Side chains at the interface between a nanobody and a Lactobacillus mucin-binding protein

Our target was a mucin binding domain-containing protein from Lactobacillus helveticus, possibly just one domain of it. The binder was a nanobody of 120 residues.

The target sequence: MAETSENPETETQEAVINFIDLDQNGKQLTSSGVLRGMPGESINDLYSSEIPLKVIKKAGYKVVFNNFDIPGVTQRFSNNKVMIQIFTIGLSKKDSTEGNN

The starting binder: QVKLQQSGGGLVQPGGSLRLSCAASESILGMYVLGWYRQAPGNQRELVATIDYNGNISYADSVKGRFTISRDNAKNTVYLQMNNLEPGDTAVYYCNLILLSIYEPPKFYWGQGTQVTVSS

The site spanned several strands and loops of the target. It included a hydrophobic patch at Ile20, Leu22 and Phe65, a strand from Lys62 to Phe65, and a stretch from Asn80 to Thr88. The nanobody reached it with CDR1, CDR2, CDR3 and part of its framework. I number each chain sequentially, without an antibody scheme.

Every structure and every change in binding here was computed, and none was measured. Each mutant was made from, and compared with, the best design up to that point, which I call the parent sequence. Substitutions always refer to the binder.

Following Ser58Tyr, the complex showed improved binding in the prediction. In CDR2, the serine had only grazed target Lys62, whereas the tyrosine lay against both Lys62 and Val64. An aromatic ring suits a valine and the hydrocarbon stem of a lysine, which plausibly explained the gain. Binder Asp61 also traded its contacts with target Asp95 for a salt bridge to Lys62, while binder Tyr59 lost a backbone hydrogen bond to that lysine. This mutant became the parent sequence.

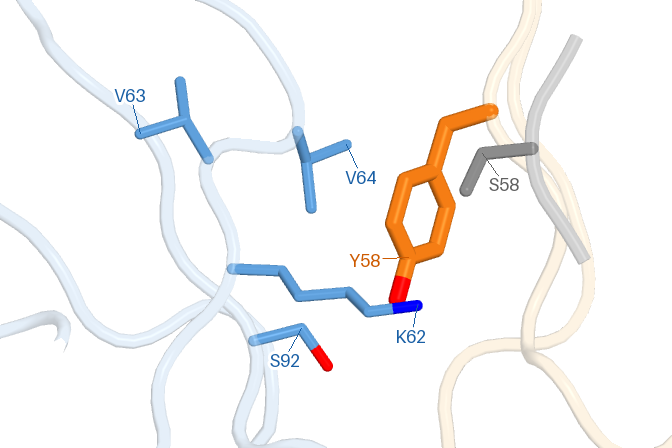
Ser58Tyr beside target Lys62, Val63, Val64 and Ser92, with the old side chain in gray, the new one in orange and target residues in blue. The close-ups each come from a single predicted structure, whose polar contacts are dashed; the description keeps to bonds found in a majority of the models.

Against the target, Phe108Gly made for a worse binder in the model, and it was dropped. This CDR3 phenylalanine had covered target Ile20, Leu22, Asn25 and Gly26, and glycine offered only a backbone hydrogen bond to Asn25. The binder shifted, picking up some contacts but losing the Asp61 salt bridge and the backbone bond between its Ile102 and target Ile86. The ring seemed to help hold the whole arrangement in place.

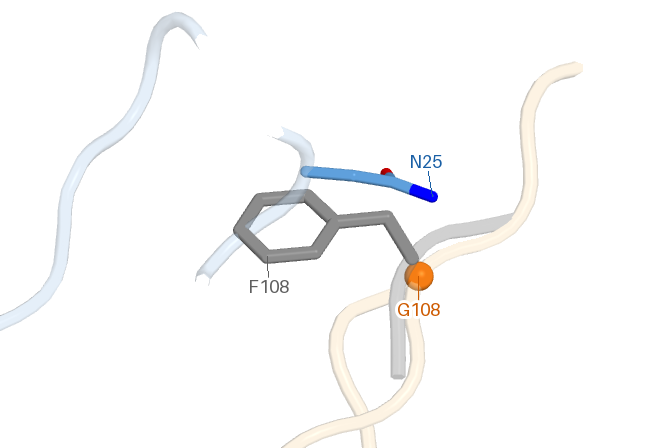
Phe108Gly near target Asn25, with the old binder laid onto the new pose.

After Ile98Val, the binder was predicted to bind more loosely, so isoleucine stayed. Ile98, in CDR3, had rested on target Phe65, while valine, one carbon shorter, only brushed Phe65 and Leu22. Binder Tyr103 gained a contact with target Ile84, but the hydrophobic patch apparently needed the longer reach.

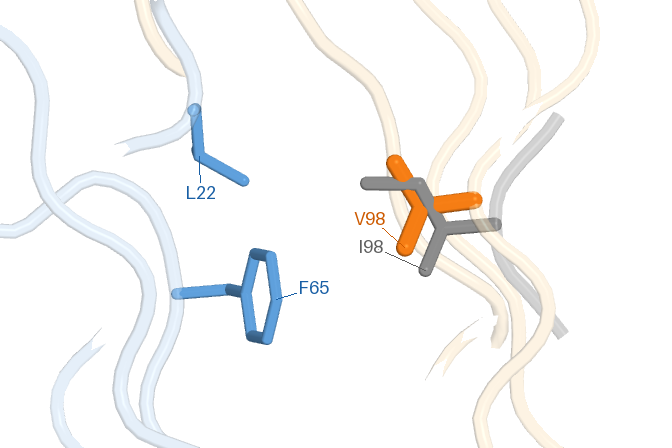
Ile98Val with target Leu22 and Phe65.

Val33Ala rendered the binder far less potent than the parent sequence at binding the target, by the computation, and was discarded. Both valine and alanine at this CDR1 position touched target Phe65, so the contacts did not explain the size of the loss. The branched valine may have filled the space beside the ring more snugly.

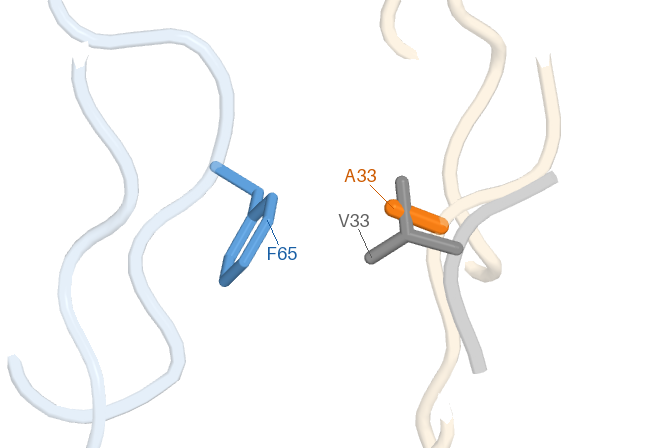
Val33Ala with target Phe65.

What was modeled next was Phe108Leu, and it appeared to impair binding severely. Leucine still met target Leu22 and Asn25, but it let go of Ile20 and Gly26, and the binder's Asp61 salt bridge disappeared. It cost more than glycine had, so side-chain size alone was no guide. I inferred that this surface preferred the broad, flat phenylalanine, which the parent sequence kept.

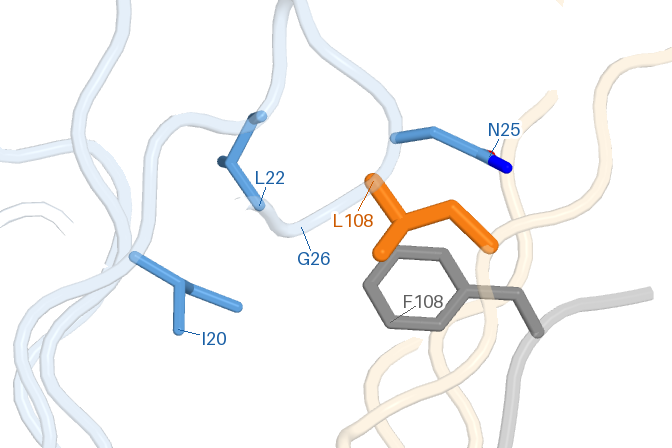
Phe108Leu with target Ile20, Leu22, Asn25 and Gly26.

My guess from the model was that Ile102Met/Tyr103Asn left binding about unchanged, and the pair was not adopted. In CDR3, methionine preserved the backbone-to-backbone hydrogen bond with target Ile86 and added a contact with Phe87. Tyr103 had hydrogen-bonded to target Ser78 and leaned on Asn80, Met83 and Gln85, whereas asparagine reached only Met83. A gain may have offset a loss, or neither substitution may have mattered much.

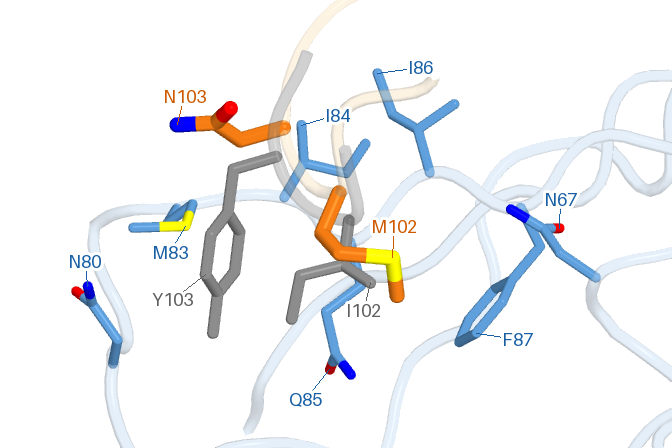
Ile102Met/Tyr103Asn with target Asn67, Asn80 and the stretch from Met83 to Phe87.

Following Pro106Gly, the modeled complex showed impaired binding, and the proline was retained. It had sat against target Thr88, where glycine made no lasting contact. Binder Tyr103 also lost its hold on target Ser78 and Gln85, and binder Asp61 came close to the similarly charged target Asp95. Proline restricts a backbone and glycine frees it, so CDR3 may have become less well organized.

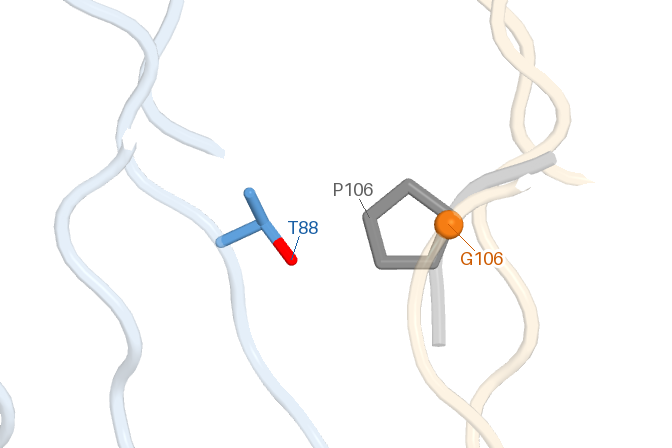
Pro106Gly with target Thr88.

Against the target, Ile98Pro made for a far worse predicted binder and was set aside. Isoleucine had been in contact with target Phe65, but the mutant could not be placed on the target with any confidence, so I could not compare contacts. Proline lacks both isoleucine's reach and a backbone NH, and it may have distorted the base of CDR3.

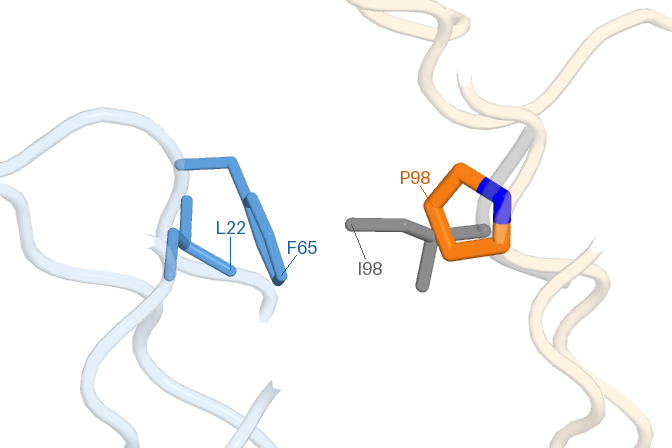
Ile98Pro with target Leu22 and Phe65, with the mutant laid onto the earlier design's pose.

After Leu100His, the binder was expected to bind much as before, and the parent sequence stood. The CDR3 leucine had lain against target Phe65 and Asn67. Histidine instead met Ile86 and Thr88, hydrogen-bonding to the threonine as its polar ring allows. The binder sat differently on the target, however, so this did not show that histidine could do leucine's job in the original arrangement.

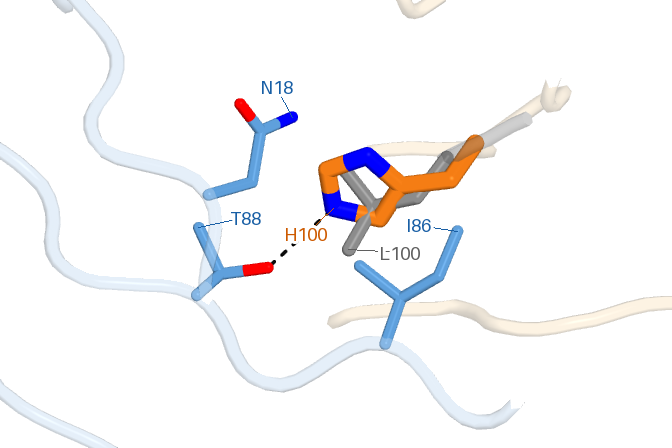
Leu100His with target Asn18, Ile86 and Thr88, with the old binder laid onto the new pose.

Asn54Leu/Tyr103Trp rendered the binder, in the prediction, more potent at binding the target than the parent sequence. In CDR2, Asn54 had made no stable contact, while leucine found a hydrophobic partner in target Ile70. In CDR3, tryptophan gave up the tyrosine's hydrogen bond to target Ser78 but spread its larger ring over Ser78, Asn80, Met83, Ile84 and Gln85. Both substitutions plausibly buried more surface, and I could not credit either alone. The pair was carried forward as the new parent sequence.

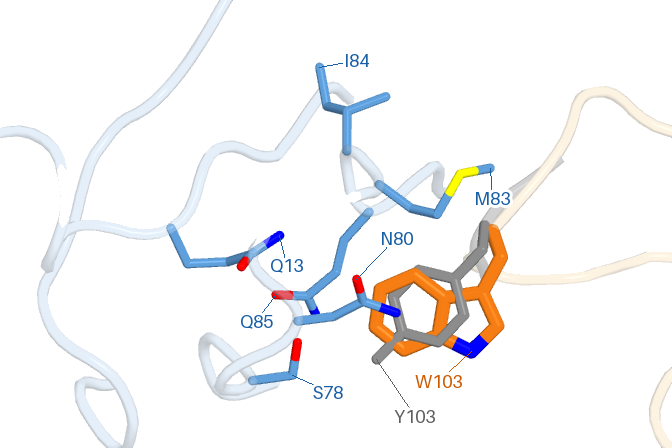
Tyr103Trp with target Gln13, Ser78, Asn80, Met83, Ile84 and Gln85.

The substitutions modeled next were Tyr53Asn/Tyr58Phe, and they appeared to impair binding, so both tyrosines stayed. In CDR2, Tyr53 had rested against target Asn67, a contact the shorter asparagine did not maintain. Phe58 covered target Lys62 and Val64 as tyrosine had. The visible loss was thus at position 53, although a cost from removing the hydroxyl at 58 could not be excluded.

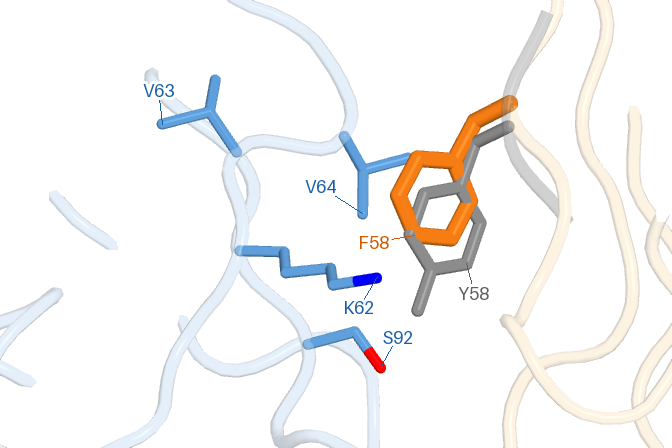
Tyr58Phe with target Lys62, Val63, Val64 and Ser92.

My reading of the prediction was that Met31Lys left binding essentially unchanged, and it was not kept. Methionine and lysine at this CDR1 position each only skimmed target Asn67. At the rim of an interface, a new charge can probably stay in water and neither help nor hurt.

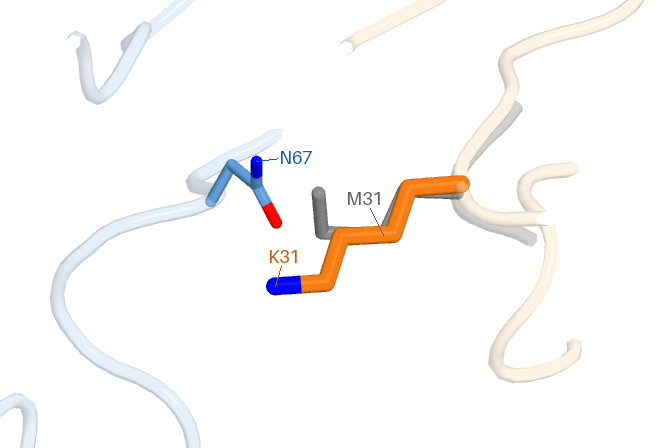
Met31Lys with target Asn67.

Following Ile102Asn, the complex showed improved computed binding, and this mutant became the parent sequence. Asparagine kept the backbone-to-backbone bond with target Ile86 and added a hydrogen bond from its side chain to the backbone of the same residue. Elsewhere, binder Tyr53 gained a hydrogen bond to target Asn67, and binder Pro105 eased away from Ile86. An amide suits the exposed edge of a strand, but these contacts alone could not establish the cause of the gain.

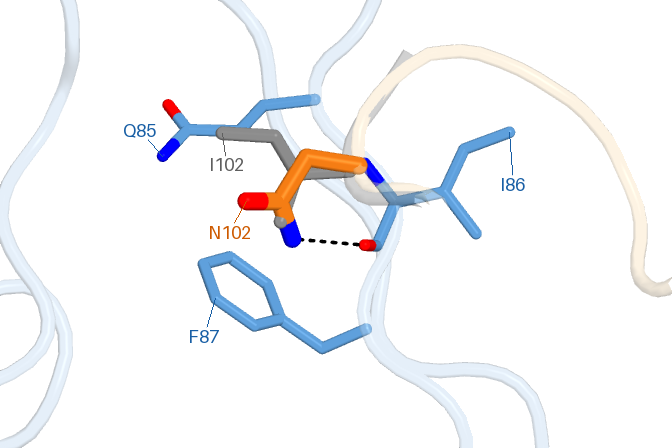
Ile102Asn with target Gln85, Ile86 and Phe87.

Against the target, Asn102Phe made for a roughly unchanged binder in the model, so asparagine remained. Phenylalanine kept the backbone bond to target Ile86 and replaced the side-chain hydrogen bond with packing against target Phe87. The bond from binder Tyr53 to target Asn67 was also lost. Either the new packing compensated, or those hydrogen bonds had been worth little.

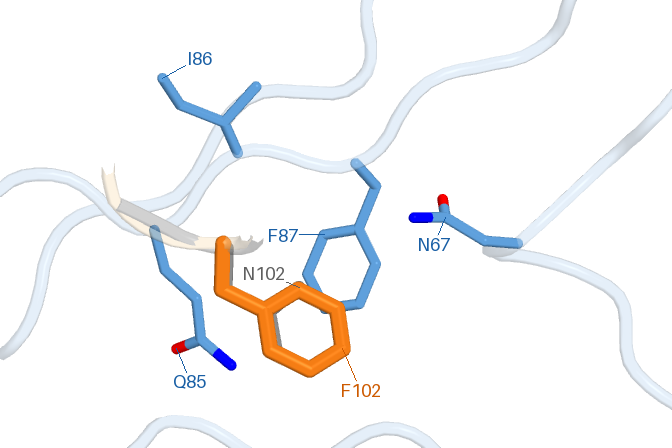
Asn102Phe with target Asn67, Gln85, Ile86 and Phe87.

After Tyr58Ala/Phe108Ser, the binder was predicted to bind more loosely, and the pair was dropped. Alanine left target Lys62 and scarcely reached Val64, while serine held none of the phenylalanine's contacts with Leu22, Asn25 and Gly26. The binder's Asp61 salt bridge went too, as did the hydrogen bond from its Tyr37 to the backbone of target Leu22. An unfavorable approach of binder Lys64 to target Lys62 was relieved. The net loss fitted the earlier results for both rings, though I could not divide it between them.

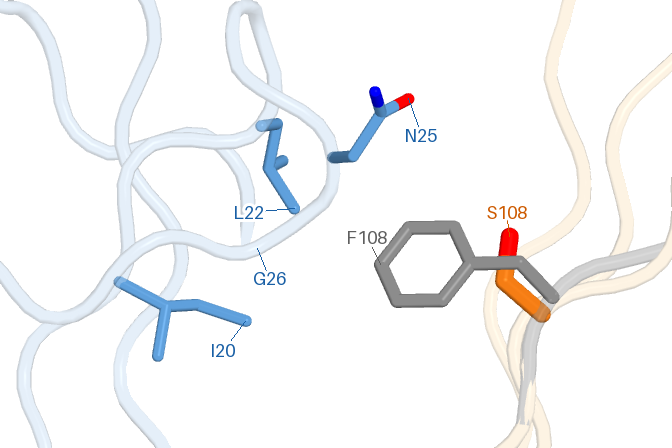
Phe108Ser with target Ile20, Leu22, Asn25 and Gly26.

Leu100Gly rendered the modeled binder far less potent than the parent sequence at binding the target, and leucine was kept. It had spanned target Phe65, Asn67 and Thr88, whereas glycine had no lasting contact. Binder Tyr53 and Asn102 lost their side-chain hydrogen bonds, while binder Met31 settled on target Asn67 and Pro105 on Ile86. Since histidine had been tolerated, I inferred that this position needed a substantial side chain, though not necessarily leucine.

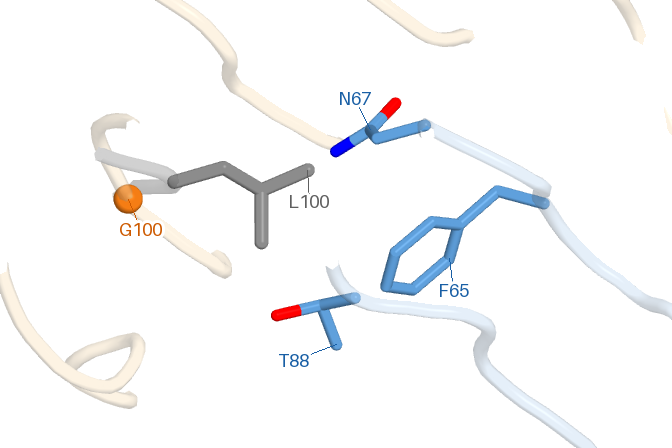
Leu100Gly with target Phe65, Asn67 and Thr88.

What was modeled in the next case was Leu54Phe/Pro106Arg, and it appeared to impair binding greatly. Phenylalanine touched target Ile70 as leucine had. Pro106 had only lightly met target Ile20 and Thr88, and arginine now pressed against Ile20. The binder shifted, its Trp103 left target Ile84, and its Tyr53 lost the hydrogen bond to Asn67. Losing the proline's rigidity would fit the glycine result, but the bulkier residue at 54 might also have been responsible. Neither substitution was retained.

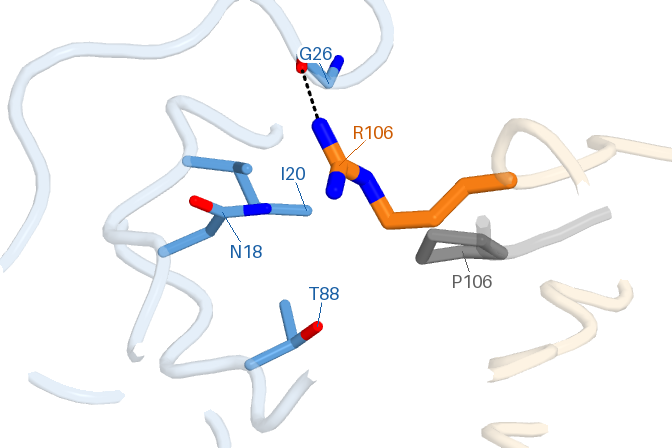
Pro106Arg with target Asn18, Ile20, Gly26 and Thr88.

My guess from the calculation was that Asn102Ser left binding about the same, and the parent sequence stood. Serine kept only the backbone bond to target Ile86. Binder Tyr53 lost its hydrogen bond to target Asn67, and binder Lys64 no longer sat close to target Lys62. Because serine and phenylalanine both roughly matched asparagine, its extra hydrogen bond seemed dispensable, and the contacts did not explain why isoleucine had done less well.

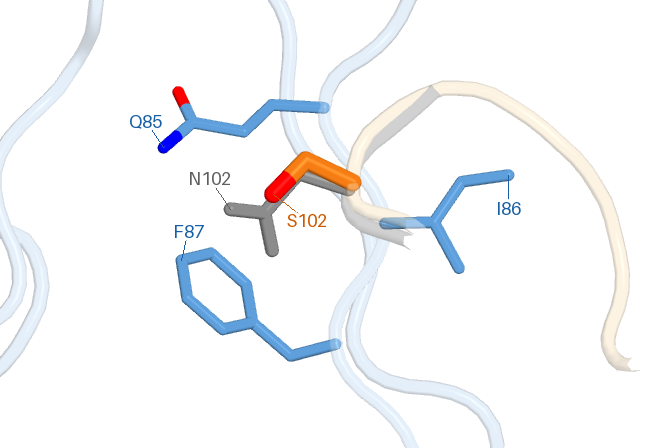
Asn102Ser with target Gln85, Ile86 and Phe87.

Following Pro105Ala, the complex showed essentially unchanged predicted binding, and the substitution was not adopted. Proline and alanine at this CDR3 position both made only glancing contact with target Ile86. Unlike its neighbor at 106, this proline seemed to contribute little that a small side chain could not.

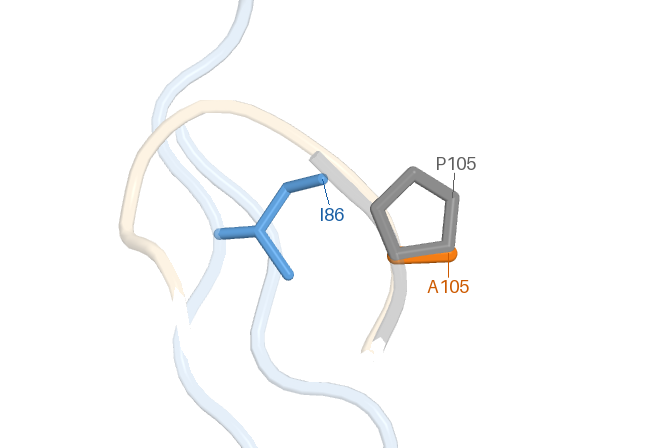
Pro105Ala with target Ile86.

The best design overall therefore carried Asn54Leu/Ser58Tyr/Ile102Asn/Tyr103Trp. It was predicted to bind far better than the starting nanobody, and its interface was modeled with confidence.

Its sequence: QVKLQQSGGGLVQPGGSLRLSCAASESILGMYVLGWYRQAPGNQRELVATIDYLGNIYYADSVKGRFTISRDNAKNTVYLQMNNLEPGDTAVYYCNLILLSNWEPPKFYWGQGTQVTVSS

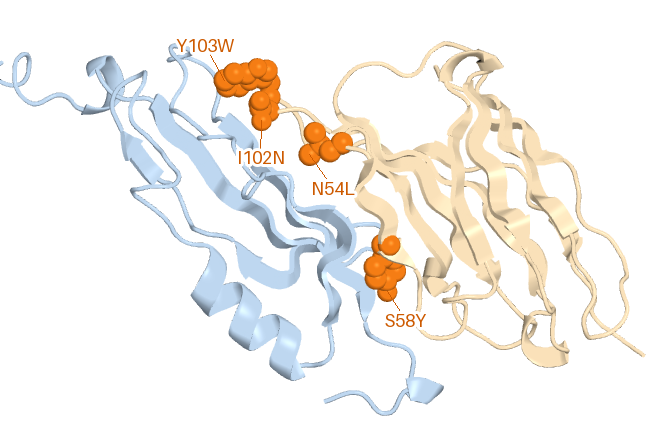
The whole final complex, with the target in pale blue, the binder in pale orange and the side chains that differ from the start as orange spheres.

So what did this target want from a binder? The predictions favored well-fitted hydrophobic side chains around target Phe65 and Leu22: valine at binder position 33, a substantial residue such as leucine at 100, and phenylalanine at 108. They also favored isoleucine at 98, although it made no clear target contact in the final model and may have mattered partly by supporting CDR3.

Further out, they favored tyrosine at 58 over target Lys62 and Val64. Leucine at 54 against target Ile70 and tryptophan at 103 across the Ser78 to Gln85 region were favored as a pair, and Tyr53 beside target Asn67 looked worth keeping. Position 102 held its backbone bond to target Ile86 with varied side chains, asparagine doing better than isoleucine and about as well as serine or phenylalanine. Positions 31 and 105 each tolerated the substitution tried.

The predictions argued against trimming the side chains at 33, 98, 100 or 108, against proline at 98, and against giving up the proline at 106. Above all, they favored keeping the hydrophobic surface closely covered, since even mild substitutions such as valine to alanine or phenylalanine to leucine carried large computed costs.